Biochemist: The target is an invasion family protein from Plesiomonas shigelloides, possibly a single domain: MFDAGYTEQAVPAAEMQYCISMASRLYNVPGILLKAISQVEGGKKGTISKNSNGSYDLGPMQINTIHLPRLEAQFPGLTWKALASNTCLNVAVAGALLREHLTQCQEDVWCAVGNYHSKTPKYHITYRTKVVNAYLSLLIAKQNKNTAKKARPRPDTQS

The starting nanobody is: QVQLQESGGGLVQAGGSLTLSCAVSGLSVSRLEPGWFRQAPGKEREFVAAIEWERDIKYYTDSVKGRFTISRDNAKNTVFLQMNSLKPEDTAVYYCAARRLVYNPSGNPLVLLQYWGQGTQVTVSS

Where does it sit?

Structural biologist: Mainly along the target's helical stretch from A14 to L26, also reaching Q9, Q74 and C88. Numbering runs sequentially along each chain, without an antibody scheme. Every structure and outcome here is computed, not measured.

Biochemist: What does N108G do in the binder's CDR3?

Structural biologist: N108 has no lasting target contact, and the change is predicted to be tolerated. Glycine makes none either, so this side chain seems dispensable. The starting design remains the running best.

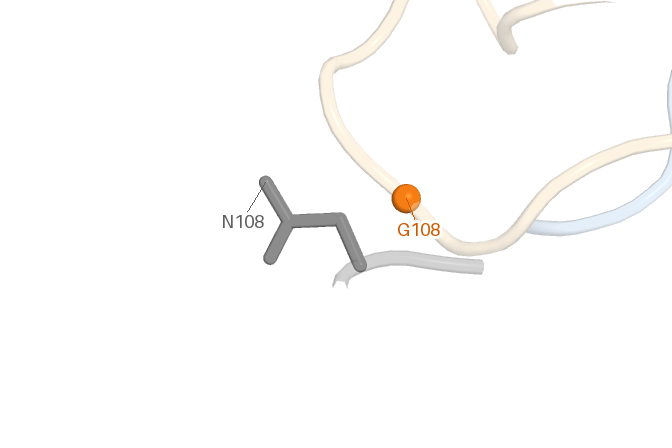
N108G, with the old side chain gray and the new residue orange; target residues, blue in these close-ups, are too distant to appear. Only one of the repeated predictions is pictured each time, with dashes for its possible hydrogen bonds; only those that persist from model to model count as bonds in the text.

Biochemist: And Y59F, in CDR2?

Structural biologist: Y59 rests against target Q17 and Y18. Predicted affinity is much lower. Phenylalanine touches both, but the pose shifts and contacts with target M22 are lost. The hydroxyl apparently matters, though no specific contact explains why.

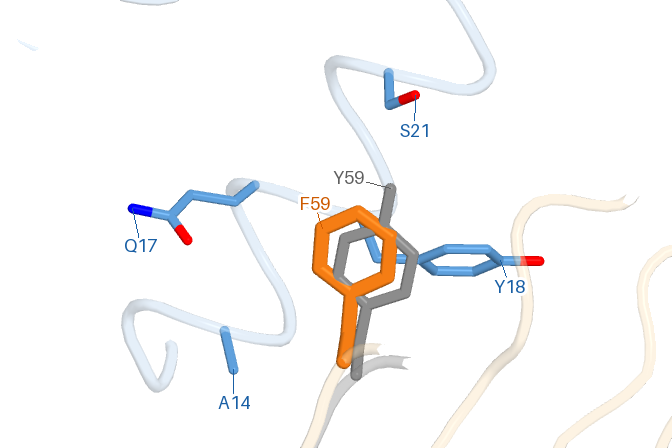
Y59F beside target A14, Q17, Y18 and S21.

Biochemist: What about Y59Q?

Structural biologist: Replacing that same ring against Q17 and Y18 is predicted to be very damaging. No reliable pose emerges. A polar amide probably cannot supply tyrosine's broad packing surface.

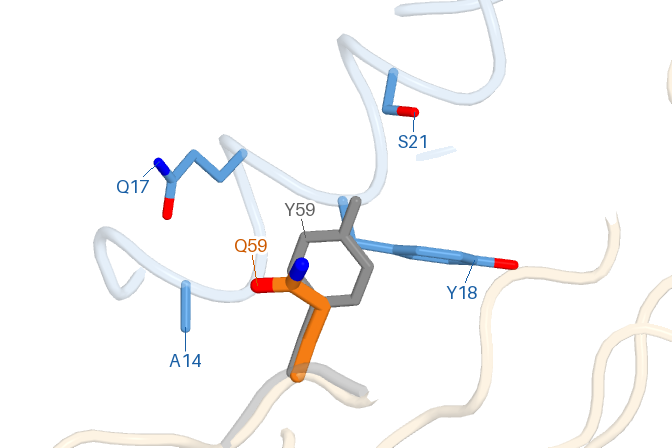
Y59Q overlaid on the earlier pose, with target A14, Q17, Y18 and S21.

Biochemist: How does A50L fare, also in CDR2?

Structural biologist: A50 lies against target Y18. The variant comes out far behind in the prediction and cannot be placed with confidence. Leucine may be too large for the space beside that ring.

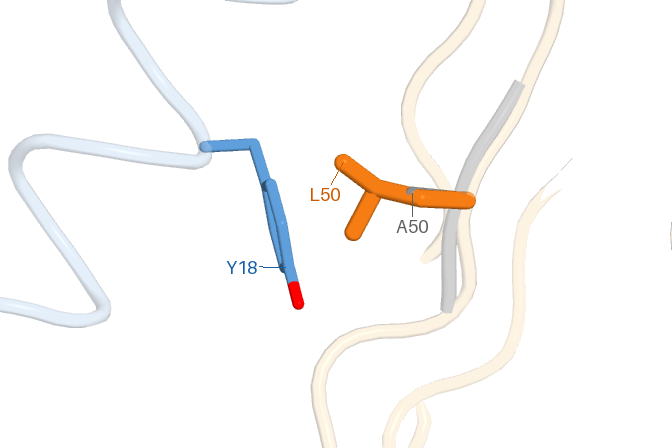
A50L overlaid on the earlier pose, with target Y18.

Biochemist: And Y59N?

Structural biologist: This swaps the tyrosine on target Q17 and Y18 for a short amide, and is predicted to diminish binding sharply. The pose is again uncertain. Together, the substitutions suggest a need for both ring and hydroxyl.

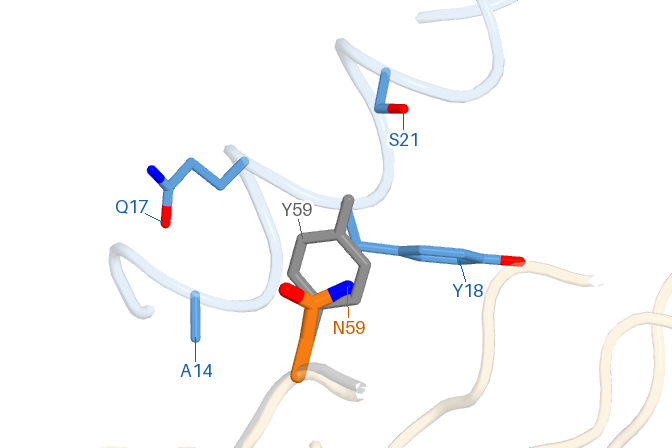
Y59N overlaid on the earlier pose, with target A14, Q17, Y18 and S21.

Biochemist: What happens with P109F in CDR3?

Structural biologist: P109 touches target Q74. Predicted affinity is essentially unchanged. Phenylalanine meets the same residue and finds no new partner, so its extra surface seems to go unused.

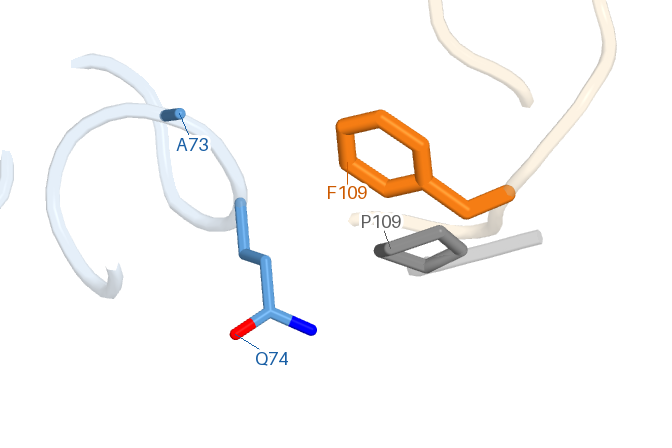
P109F near target A73 and Q74.

Biochemist: And L101A, in the same loop?

Structural biologist: L101 packs against target M22 and L26. The variant is inferior by the score. Alanine holds neither contact, and the pose moves. New contacts elsewhere apparently fail to replace leucine's fit against that hydrophobic pair.

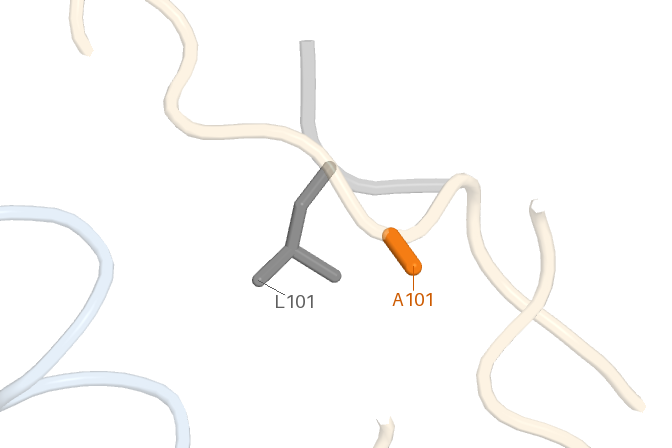
L101A with the old binder overlaid on the new pose, and no target residue near enough to draw.

Biochemist: What about L112K, further along CDR3?

Structural biologist: L112 contacts target M22. The change is predicted to diminish binding greatly, and leaves no trustworthy pose. A charged amine is probably costly in these nonpolar surroundings.

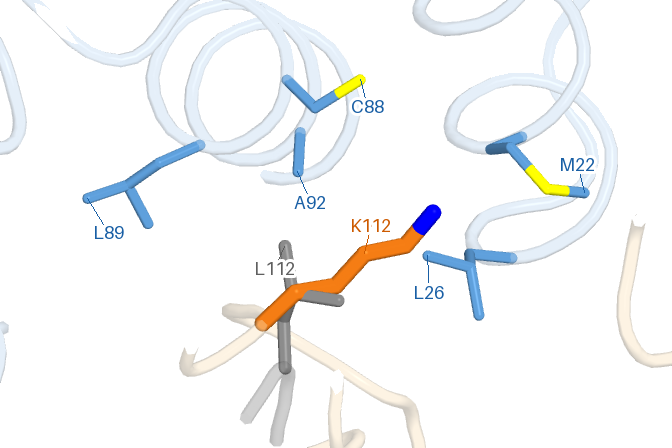
L112K with target M22, L26, C88, L89 and A92.

Biochemist: How does E33D do, in CDR1?

Structural biologist: E33 packs and hydrogen bonds with target Y18 and forms a salt bridge with R25. The variant falls far behind in the prediction. Aspartate keeps Y18 and touches M22, but loses the bridge. Being one carbon shorter, it probably cannot reach R25.

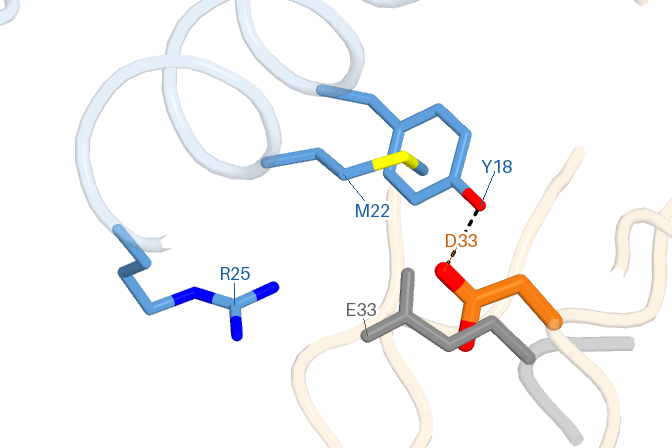
E33D with target Y18, M22 and R25.

Biochemist: And R99Y, in CDR3?

Structural biologist: R99 leans on target C88. This change is predicted to boost binding. Tyrosine keeps C88, adds packing with Y18 and M22, and hydrogen bonds to N86, while binder L110 gains a backbone hydrogen bond to target Y27. An aromatic ring likely suits this largely nonpolar patch better than a charge. The variant becomes the running best.

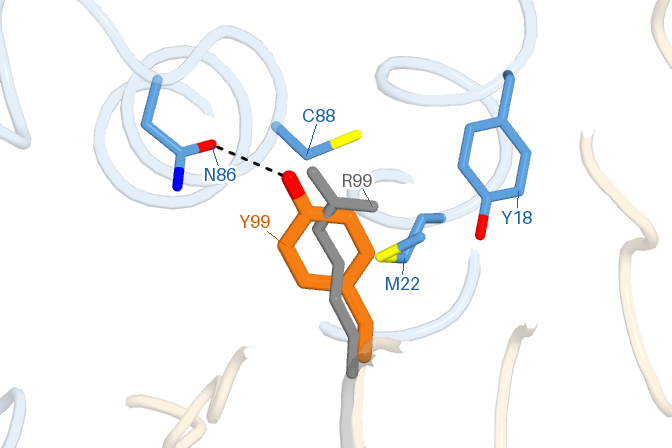
R99Y among target Y18, M22, N86 and C88.

Biochemist: With Y99 in place, what does L110G do?

Structural biologist: Besides that backbone bond, CDR3's L110 packs against target L26 and Y27. The variant comes out ahead in the prediction. Glycine gives up the packing, but its backbone bonds to both Y27 and Q74. Elsewhere, binder R55 no longer sits close to the like-charged target R25. The loop may settle more comfortably, though the cause is uncertain. The running best now carries R99Y and L110G.

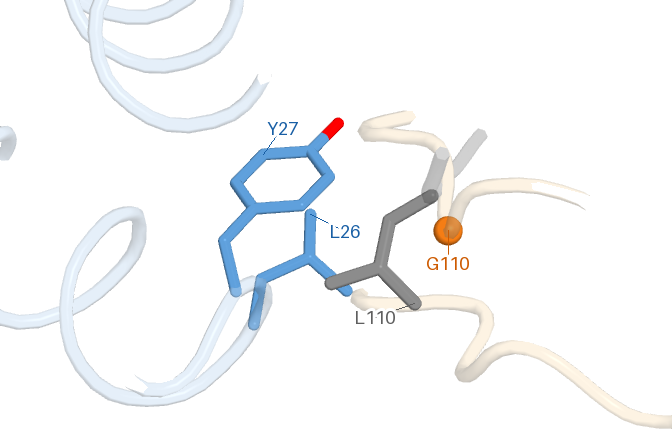
L110G beside target L26 and Y27.

Biochemist: What about L113W in that loop?

Structural biologist: L113 rests on target P76. The change is predicted to be damaging. Tryptophan only grazes P76, and binder V111 loses target Q74, suggesting that the bulky ring fits poorly and disturbs its neighbours.

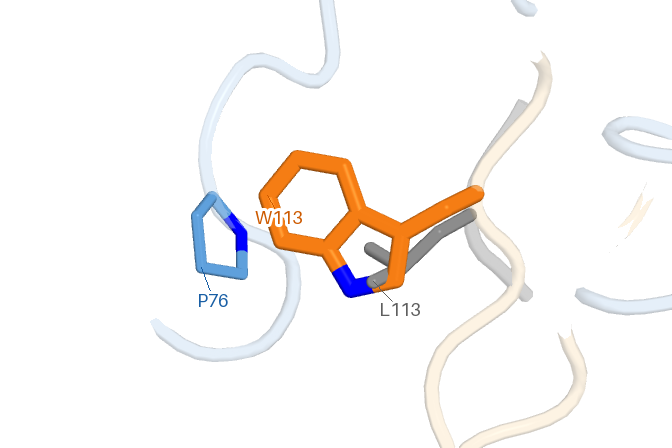
L113W beside target P76.

Biochemist: And G110R?

Structural biologist: G110 bonds through its backbone to target Y27 and Q74. Predicted affinity stays about level. Arginine preserves both bonds, packs against L26 and Y27, and hydrogen bonds to L26's backbone. Small size is therefore not essential; the paired backbone bonds, which leucine did not achieve, may matter more. Glycine stays.

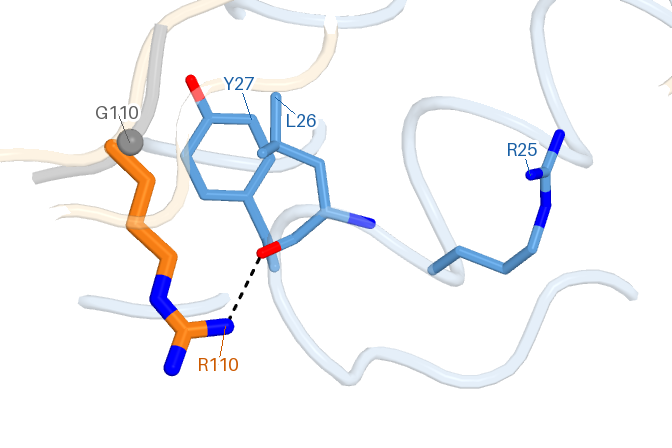
G110R with target R25, L26 and Y27.

Biochemist: How about its neighbour, with V111I?

Structural biologist: V111 touches target Q74 and F75. The variant is neither superior nor inferior by the score. Isoleucine keeps Q74 and trades F75 for P76, plausibly an even exchange, so valine is retained.

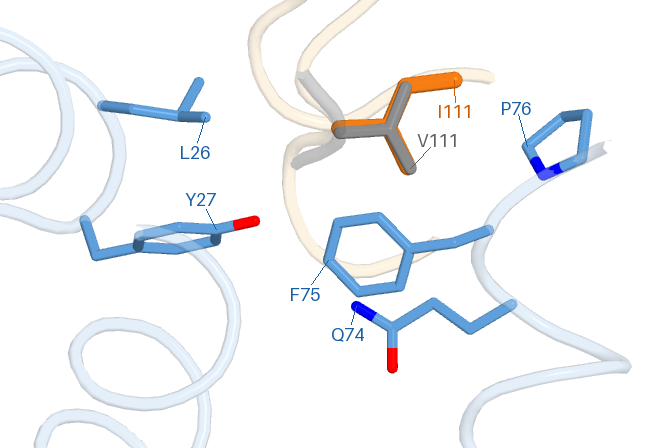
V111I with target L26, Y27, Q74, F75 and P76.

Biochemist: What does E33L do in CDR1?

Structural biologist: E33 now packs on target Y18 and M22, has a backbone hydrogen bond with Y18, and bridges to R25. Predicted affinity is lower. Leucine retains everything except the salt bridge, and binder E54 pairs with R25 instead, apparently without compensating. As with aspartate, the missing bridge is the likely cost.

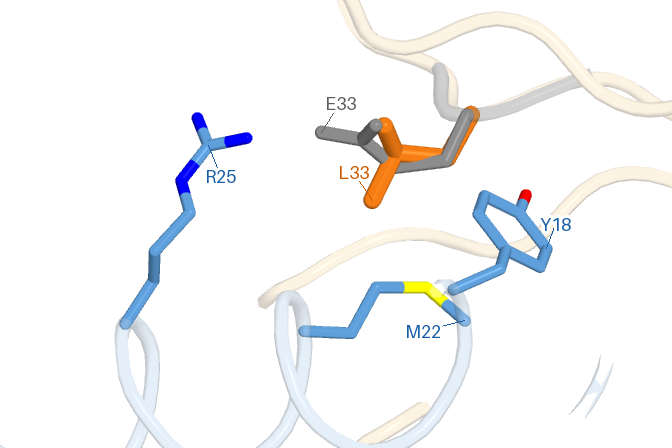
E33L with target Y18, M22 and R25.

Biochemist: And L112K on this background?

Structural biologist: Here L112 sits against target C88 and A92. The variant comes out behind in the prediction. Lysine finds no stable contact, and binder Y99 loses target Y18. Both lysine variants suggest that this position needs a hydrophobic side chain.

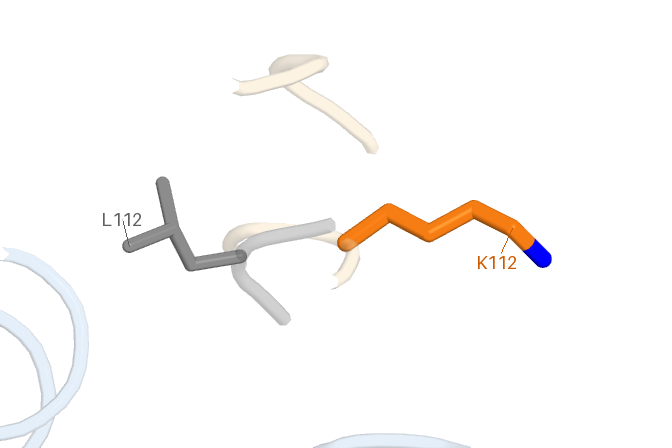
L112K with the old binder overlaid on the new pose, and no target residue near enough to draw.

Biochemist: What about W53R, in CDR2?

Structural biologist: W53 only brushes target R25. The change is predicted to be tolerated, with no gain. Arginine brings a positive charge near R25, and binder E52 loses its salt bridge there. The contacts do not explain why that costs so little. The running best is unchanged.

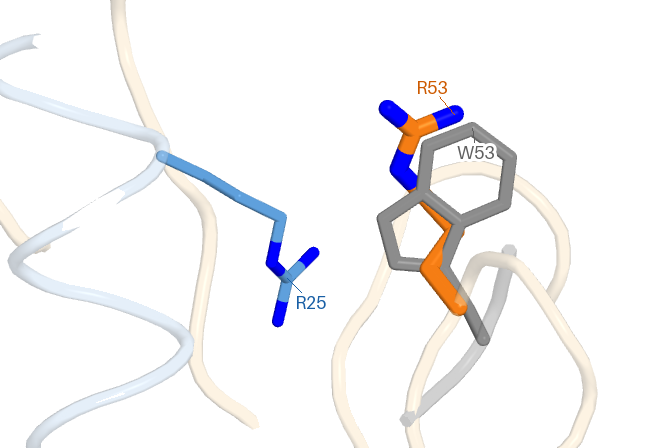
W53R near target R25.

Biochemist: Which design is best overall?

Structural biologist: The one carrying R99Y and L110G, which has a confidently modelled interface and comes out far ahead of the start in the prediction: QVQLQESGGGLVQAGGSLTLSCAVSGLSVSRLEPGWFRQAPGKEREFVAAIEWERDIKYYTDSVKGRFTISRDNAKNTVFLQMNSLKPEDTAVYYCAAYRLVYNPSGNPGVLLQYWGQGTQVTVSS

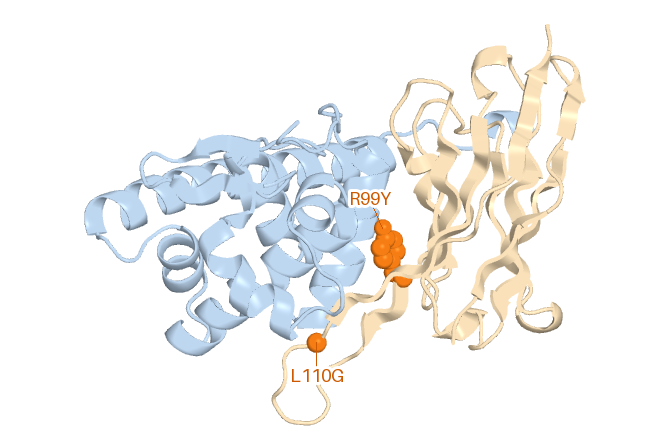
The final complex, with the target pale blue, the binder pale orange and the changed positions 99 and 110 as orange spheres.

Biochemist: So what does this target want from a binder?

Structural biologist: The predictions favor close packing around target Y18, using tyrosines at binder positions 59 and 99 and a small residue at 50. They favor glutamate at 33, long enough to reach target R25. In CDR3, they prefer leucine at 101 against target M22 and L26, at 112 against C88 and A92, and at 113 against P76. Position 110 does best with glycine or arginine, both making backbone bonds to target Y27 and Q74. Binder positions 53, 108, 109 and 111 accept the substitutions tried.

The predictions argue against replacing Y59, even with phenylalanine, shortening or neutralizing E33, trimming L101, adding bulk at 50 or 113, and putting lysine at 112.